# Tuning an antibody against an Sm domain-containing protein

The target is an Sm domain-containing protein from the TACK group.

Target sequence: MWRIKLPKLPLAVLKSALNKKVRIKLKDNSTYEGQLIALDEYMNIALSDTIELDENNNPRVRWGITLIRGNNILWVEILE

Starting antibody Fv, with heavy and light chains each numbered sequentially: VH: QVQLVQSGGGVVQPGRSLKLSCLASGYTFTFSLMNWVKQRPGRGLEWIGRIVPIMDTAHYNQDFKDRFTISRDKSKNTLYLQMNSLRPEDTAVYYCAREEDRYFSDWGQGTLVTVSS VL: DIQMTQSPSTLSASVGDRVTITCKASENIKSRLSWYQQKPGKAPKLLIYGASTLQTGVPSRFSGSGSGTDFTLTISSLQPDDFATYYCGQSYSLPWTFGQGTKVEVK

Co-folded model of the target and the binder:
């Protein structure tokens, strides 16, 4: 399992994760998991079945389909 | 330069339906978070629901889920609120709003719906 | 659902006054709080997000503070343009909820 920090994350690597489960850490220390369903050239991403995790990695909020802005992303982990 | 232009309001009798529209410009509509918010006269704001227009699936406040449907037309950059089985307590101004990082950064001008018997 | 309670409901003030409005959440929402200004017949306008970050174009006389459950909006020197109703809103969890509003009116 590789955690890839922005800005080093190539757009091509993130595109390869389309329709895969990802875990995303934001700069405000929040953590999300969901299925990657879309992205743009600025690394803004759309997730489905999205949950936000608490500090103990337990589900806190079920966001459903949501967006994460690329400039808020600290790292992305591609899950299977 | 983000603009949200609303339409579709009016006076209707209880039990009828109404569809509100919100035309978006100045940003990528399909890759955004769009919301509907209700404001009754002299009362606070109530969140109705949200959608990412790239998908046709919305998340609702349970208080509205049974009668209200959020949809969109990607080719027209337009967000919709379908309101069914309208009641007098649905009399309100309805706002569409663009959500950025969980804040409502841009709001439409509001659409008045009046439900009177 | 997270309940948001504002104080006061109505506040009378004069131009130049320091105005303080409070917002209390029924549970810890960290810093996931926004403040909105609304004038009669107009849509709400975002003033502050993340409890303390000013939205672009908002005058520096507005400031926000607090975390957890207790939050404050401060107007350091009230201007004629600031007579309006103010709402707090939490973005910590769904459903998103708002305070009942604080009307700031001329004394």
């Amino acid at each position: 399992m590789w955690r890839i920090k922005l800005p080093k994350l190539p757009l091509a690597v993130l595109k390869s994760a389309l329709n895969k489960k990802v875990r995303i850490k934001l700069k405000d220390n929040s953590t999300y998991e969901g299925q990657l369903i879309a992205l743009d050239e600025y690394m803004n991403i759309a997730l489905s079945d999205t949950i936000e995790l608490d500090e103990n990695n337990n589900p806190r909020v079920r966001w459903g389909i949501t967006l994460i802005r690329g400039n808020n992303i600290l790292w992305v982990e591609i899950l299977e | 330069q983000v603009q949200l232009v609303q339409s579709g309001g009016g006076v209707v009798q209880p039990g009828r339906s109404l569809k509100l529209s919100c035309l978006a410009s100045g940003y990528t509509f399909t890759f955004s978070l769009m919301n509907w918010v209700k404001q009754r006269p002299g009362r606070g704001l109530e969140w109705i629901g949200r959608i990412v227009p790239i998908m046709d699936t919305a998340h609702y406040n349970q208080d509205f889920k049974d009668r209200f449907t959020i949809s969109r037309d990607k080719s027209k950059n337009t967000l919709y609120l379908q309101m069914n089985s309208l009641r007098p307590e649905d009399t309100a101004v309805y706002y569409c709003a663009r959500e950025e990082d969980r804040y409502f950064s841009d709001w439409g001008q509001g659409t008045l719906v009046t439900v009177s018997s | 659902d997270i309940q948001m309670t504002q104080s006061p409901s109505t506040l009378s003030a004069s131009v130049g006054d320091r105005v303080t409005i409070t917002c209390k959440a029924s549970e810890n929402i960290k810093s996931r709080l926004s403040w909105y200004q609304q004038k009669p017949g107009k849509a709400p306008k975002l003033l502050i997000y993340g409890a303390s970050t000013l939205q672009t174009g908002v005058p520096s006389r507005f400031s926000g503070s607090g975390s957890g459950t207790d939050f404050t909006l401060t107007i350091s020197s009230l201007q004629p343009d600031d007579f309006a109703t103010y709402y707090c809103g939490q973005s910590y969890s769904l459903p998103w909820t708002f305070g009942q509003g604080t009307k700031v009116e001329v004394k």

All structures and binding effects here are predicted by computation, and none has been measured in a lab.

## 1. Heavy R102I + light L94M

Predicted affinity decreases with this pair. In CDR-H3, heavy R102 lies against target W63 and hydrogen-bonds to target T66, whereas isoleucine makes no lasting contact. Light M94 still meets W63, as leucine did, and heavy V52 loses target T66 and L67. Removing the arginine is a plausible cause, but the two substitutions cannot be separated.

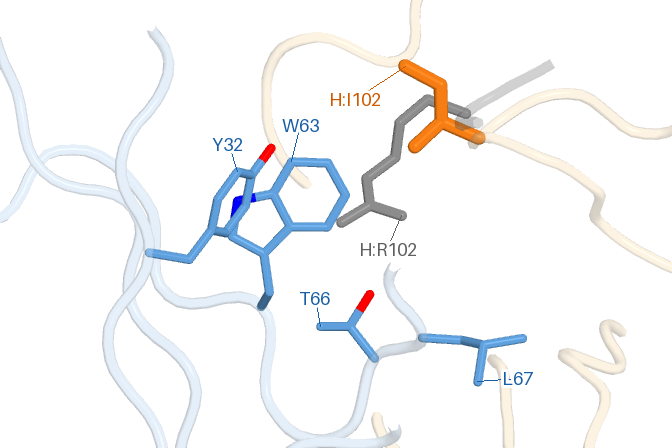
Heavy R102I near target Y32, W63, T66 and L67, with the old side chain gray, the new one orange and target residues blue. The close-ups each come from a single predicted structure, whose polar contacts are dashed; the text goes by what most predictions agree on, which may be fewer bonds.

## 2. Heavy T57I

This CDR-H2 substitution decreases predicted affinity. Threonine rests against target I65, but isoleucine meets target A38 and D40 instead, with the antibody in a different pose. The larger, nonpolar side chain may fit poorly in the original arrangement.

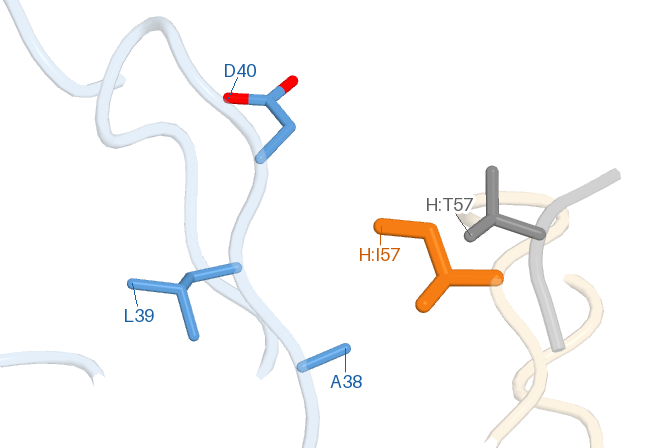
Heavy T57I with target A38, L39 and D40, the old binder overlaid on the new pose.

## 3. Heavy I54Y

Predicted affinity decreases sharply. Heavy I54, in CDR-H2, only grazes target A38, yet with tyrosine there the antibody has no reliable modelled pose. So faint a contact does not explain the loss; isoleucine may help shape the loop.

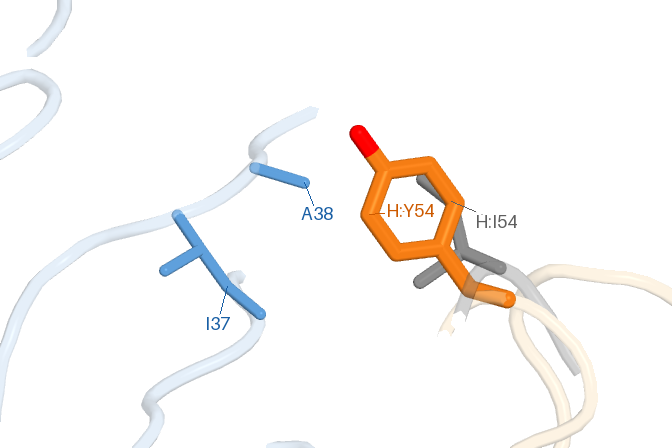
Heavy I54Y near target I37 and A38.

## 4. Heavy V52T

Here the result is a large decrease in predicted affinity. Heavy V52, in CDR-H2, nestles against target I65, T66 and L67, and the threonine mutant cannot be placed with confidence. The two side chains have nearly the same shape, which suggests that a hydroxyl in place of a methyl is costly on this mostly nonpolar patch.

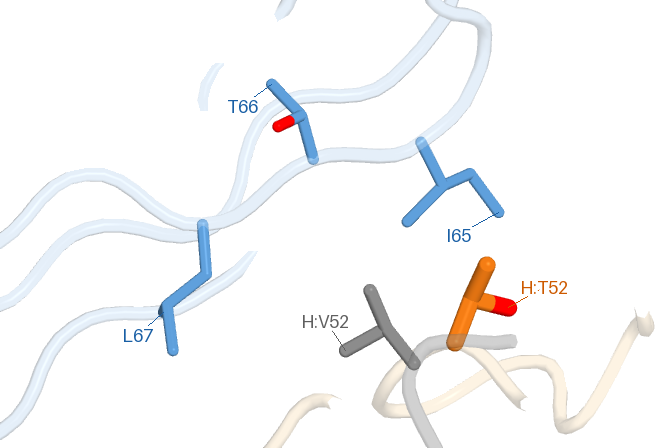
Heavy V52T with target I65, T66 and L67.

## 5. Light S93Y

Tyrosine at this CDR-L3 position decreases predicted affinity. It sits against target V61 just as serine does, so the ring finds no new partner. Elsewhere, heavy L33 gains a contact with target T66. These contacts offer no clear reason for the drop.

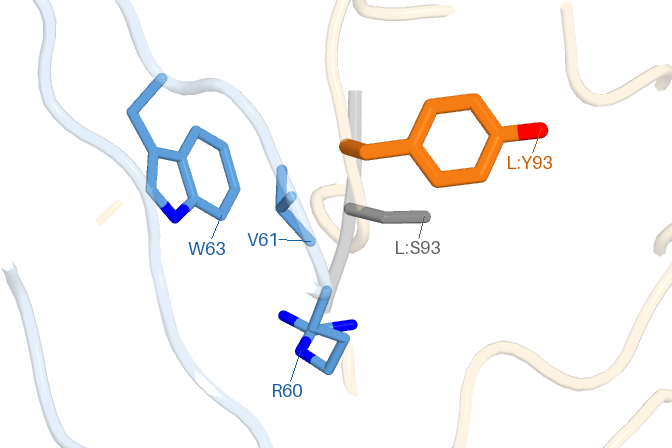
Light S93Y near target R60, V61 and W63.

## 6. Heavy E99D + light L94F

Predicted affinity increases, making this mutant the best design so far. Heavy position 99, in CDR-H3, has no stable target contact as either glutamate or aspartate. Light F94 takes over leucine's contact with target W63, while heavy V52 loses target L67.

An aromatic ring may suit the broad face of tryptophan better, but the shorter acid could also act through loop shape. Neither can take the credit alone, and both carry forward.

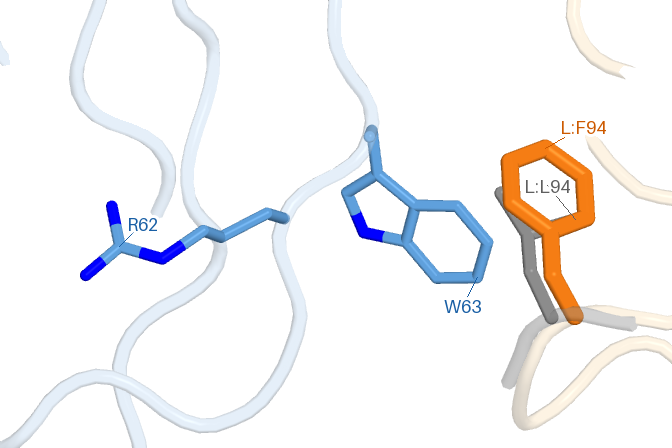
Light L94F beside target R62 and W63.

## 7. Heavy R50Y

This mutant shows a decrease in predicted affinity. Heavy R50, in CDR-H2, hydrogen-bonds to target T66 and the backbone of I65. Tyrosine keeps the I65 bond and adds the backbone of target W63, but gives up T66. Heavy R102 switches its hydrogen bond from target Y32 to T66, and heavy V52 loses its T66 contact. Arginine's flexible reach and multiple donors may suit this stretch better than a rigid ring with one hydroxyl.

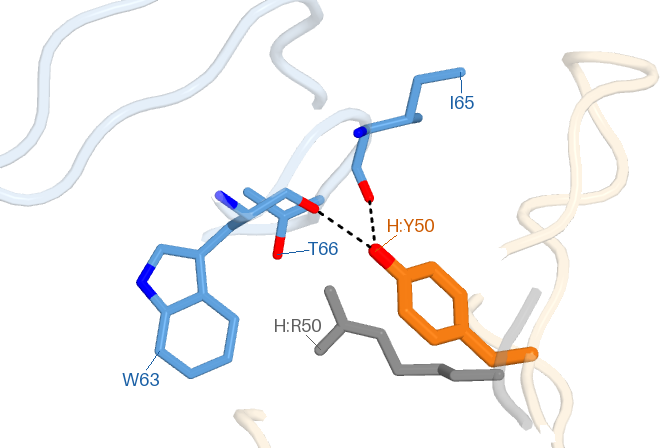
Heavy R50Y with target W63, I65 and T66.

## 8. Heavy L33F

Predicted affinity decreases steeply with this CDR-H1 substitution. Heavy L33 makes a leucine-to-leucine contact with target L67, while phenylalanine leaves the complex without a dependable pose. Both are hydrophobic, so the trouble is probably the width and stiffness of the ring.

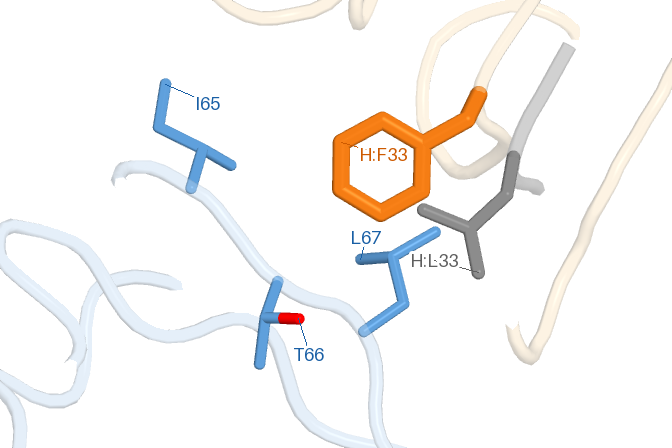
Heavy L33F near target I65, T66 and L67.

## 9. Light K30H

With histidine at this CDR-L1 position, predicted affinity decreases. Light K30 forms a salt bridge with target E55, but histidine, shorter and mostly uncharged, holds no consistent contact. Light Y92 gains a hydrogen bond to target R60, and heavy V52 loses target T66. The missing charge pair is a likely contributor.

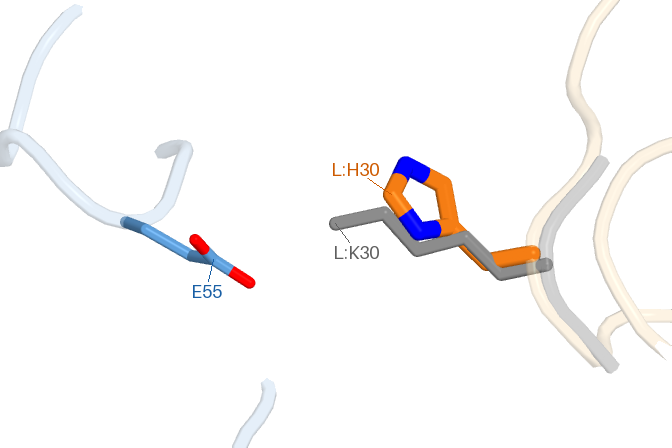
Light K30H and target E55.

## 10. Heavy F31M

Predicted affinity increases, and M31 joins the best design so far. In CDR-H1, heavy F31 covers target A38, L39, D40, N44, I45, A46 and L67. Methionine keeps all of these except the acidic D40. A flexible chain may settle into this largely nonpolar surface more easily than a ring, while keeping clear of a charged neighbor.

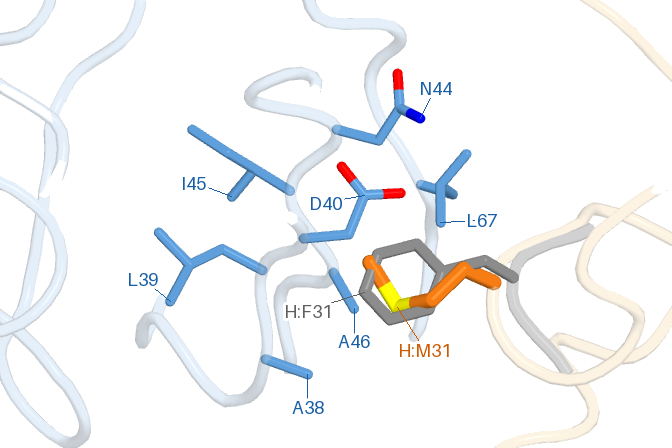
Heavy F31M among target A38, L39, D40, N44, I45, A46 and L67.

## 11. Heavy V52I

Adding one carbon here greatly decreases predicted affinity. Valine touches target I65, T66 and L67; isoleucine keeps I65 and L67 but loses T66, and heavy M31 slips off target I45. Together with the threonine mutant, this points to a snug site that is sensitive to both size and polarity.

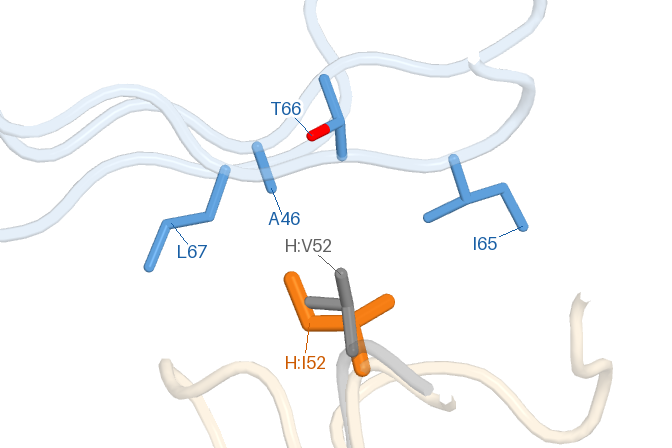
Heavy V52I near target A46, I65, T66 and L67.

## 12. Light W96L

This CDR-L3 substitution increases predicted affinity and is kept in the best design so far. Light W96 presses against target W63, whereas leucine has no persistent target contact. Heavy L33 also loses its contact with target T66. Lost contacts do not explain a gain, though the smaller residue might relieve crowding around W63, which light F94 also touches.

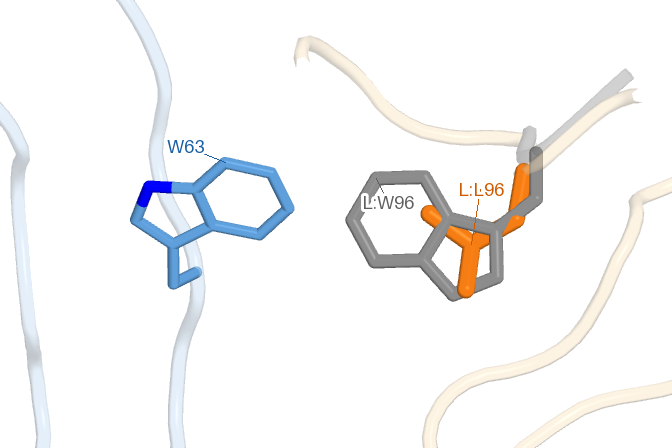
Light W96L beside target W63.

## 13. Light S91I

Predicted affinity is essentially unchanged, so serine stays. Both side chains merely brush target W63 from CDR-L3, and the extra hydrophobic bulk adds no real packing. Light S93 loses a hydrogen bond to target R60, with no evident net cost.

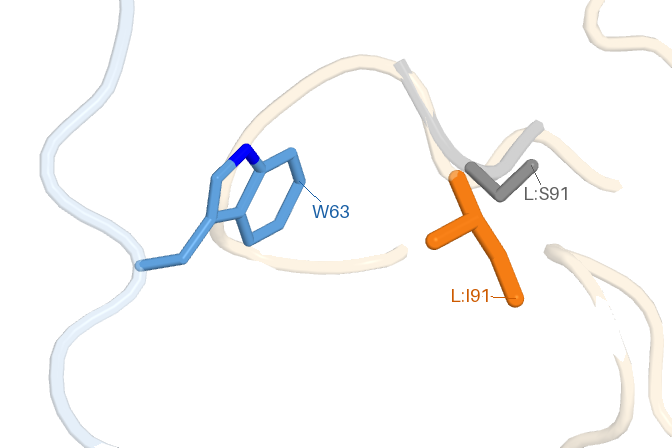
Light S91I near target W63.

## 14. Heavy T57S

Serine leaves predicted affinity about the same and is not adopted. By now heavy T57 only skims target I65, and serine does likewise. Given the earlier isoleucine mutant, this position seems to prefer a small polar residue, with threonine's methyl group optional.

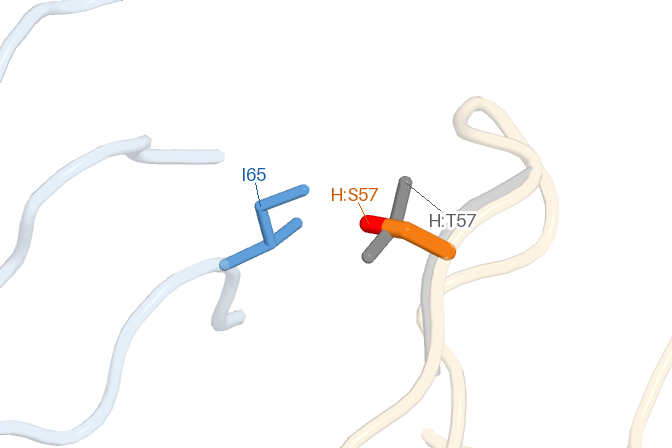
Heavy T57S next to target I65.

## 15. Light S93D

There is no clear change in predicted affinity, and serine remains. Its hydrogen bond to target R60 gives way to a contact between aspartate and target V61. The new negative charge forms no salt bridge with R60. Small polar side chains appear to be tolerated here better than tyrosine was.

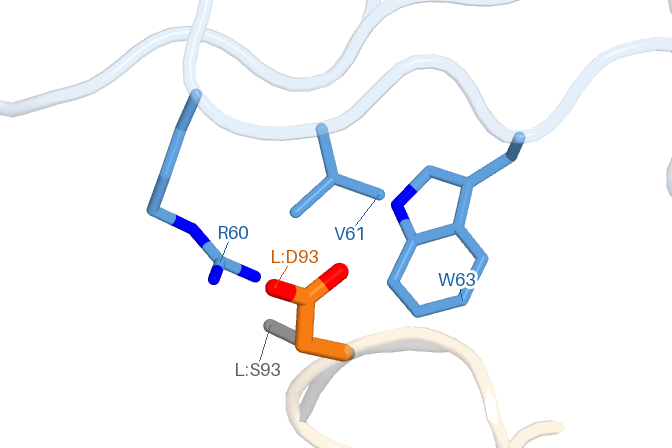
Light S93D near target R60, V61 and W63.

## 16. Heavy M31F + light F94L

Restoring these two starting residues decreases predicted affinity. Heavy F31 covers the same patch as methionine and again touches target D40, while light L94 meets target W63 as phenylalanine did. The result agrees with the earlier gain from heavy F31M alone, but it does not show how much light position 94 contributes.

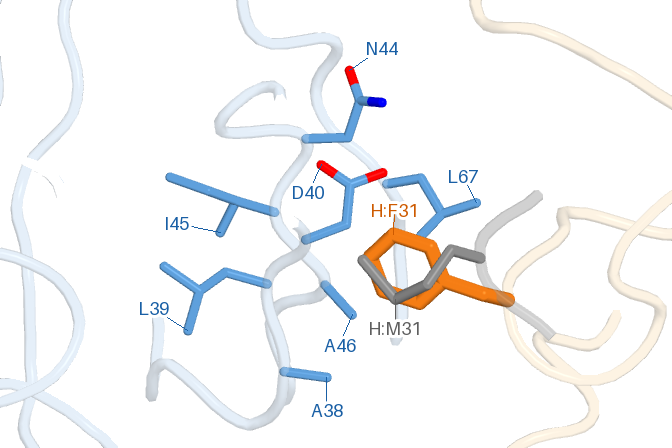
Heavy M31F among target A38, L39, D40, N44, I45, A46 and L67.

## 17. Heavy I54T

Predicted affinity decreases by a wide margin. Isoleucine's slight contact with target A38 disappears, and heavy M31 loses target N44, I45 and L67. Heavy R50 gains a hydrogen bond to the backbone of target W63, and light R32 a salt bridge with target D28, but these do not compensate. Since both tyrosine and threonine fare badly, I54 may act indirectly, helping to seat the neighboring CDR-H1 loop.

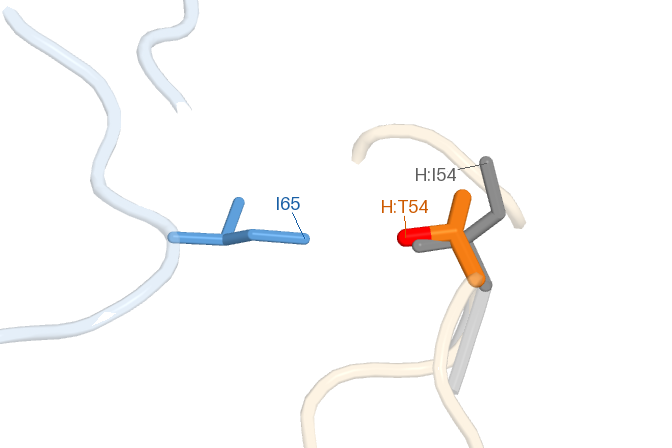
Heavy I54T near target I65, the old binder overlaid on the new pose.

## 18. Heavy L33R

Arginine here decreases predicted affinity. It keeps leucine's contact with target L67 and adds hydrogen bonds to target T66 and the L67 backbone. However, heavy R50 loses its own bond to T66, and light S93 loses target R60. The two arginines may compete for one partner. Like the phenylalanine mutant, this suggests that leucine's compact shape fits best.

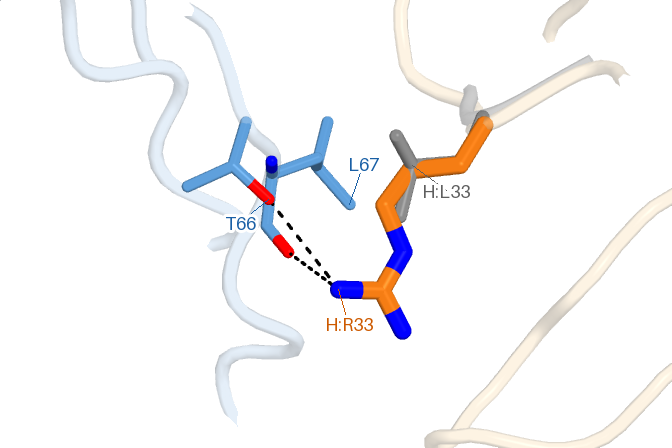
Heavy L33R with target T66 and L67.

## What this target wants

The best design overall is mutant 12, which carries heavy F31M + E99D and light L94F + W96L. Its predicted affinity is far higher than that of the starting antibody, and its interface is modelled with confidence.

Final sequence: VH: QVQLVQSGGGVVQPGRSLKLSCLASGYTFTMSLMNWVKQRPGRGLEWIGRIVPIMDTAHYNQDFKDRFTISRDKSKNTLYLQMNSLRPEDTAVYYCARDEDRYFSDWGQGTLVTVSS VL: DIQMTQSPSTLSASVGDRVTITCKASENIKSRLSWYQQKPGKAPKLLIYGASTLQTGVPSRFSGSGSGTDFTLTISSLQPDDFATYYCGQSYSFPLTFGQGTKVEVK

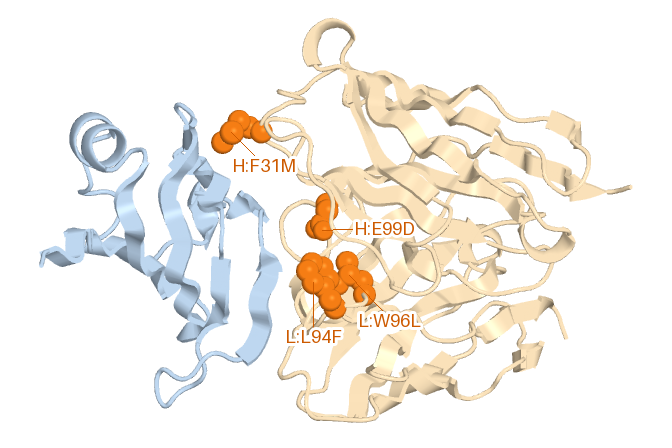
The whole final complex, with the target pale blue, the antibody pale orange and side chains that differ from the start as orange spheres.

The predictions favor closely fitted, nonaromatic hydrophobic residues on the heavy chain. Heavy M31 covers target A38, L39, N44, I45, A46 and L67. Heavy L33 meets L67, heavy V52 spans target I65 to L67, and heavy M55, never varied, touches target I37 and I65. Isoleucine is preferred at heavy 54 despite its scant contact, and a small polar residue at heavy 57.

Around this core, the models favor long charged side chains and hydrogen-bond partners. Heavy R50 bonds to target T66, heavy E100 pairs with target R69, and heavy D101 bonds to target N72. Heavy R102 reaches target D28, S30 and Y32. Light R32 engages target Y32 and E52, though it lies near the like-charged R60, which light Y92 and S93 hydrogen-bond to. Of these, only heavy R50 and light S93 were varied alone. Lysine is also preferred to histidine at light 30, near target E55.

At target W63, the favored arrangement has light F94 in contact and leucine replacing tryptophan at light 96, although F94's own contribution remains unresolved.

The predictions argue against larger side chains at heavy 33, 52 and 57, threonine at heavy 52 or 54, and tyrosine at heavy 50, heavy 54 or light 93. On this target, fit appears to matter more than added contact: two of the predicted gains come from substitutions that give up a contact.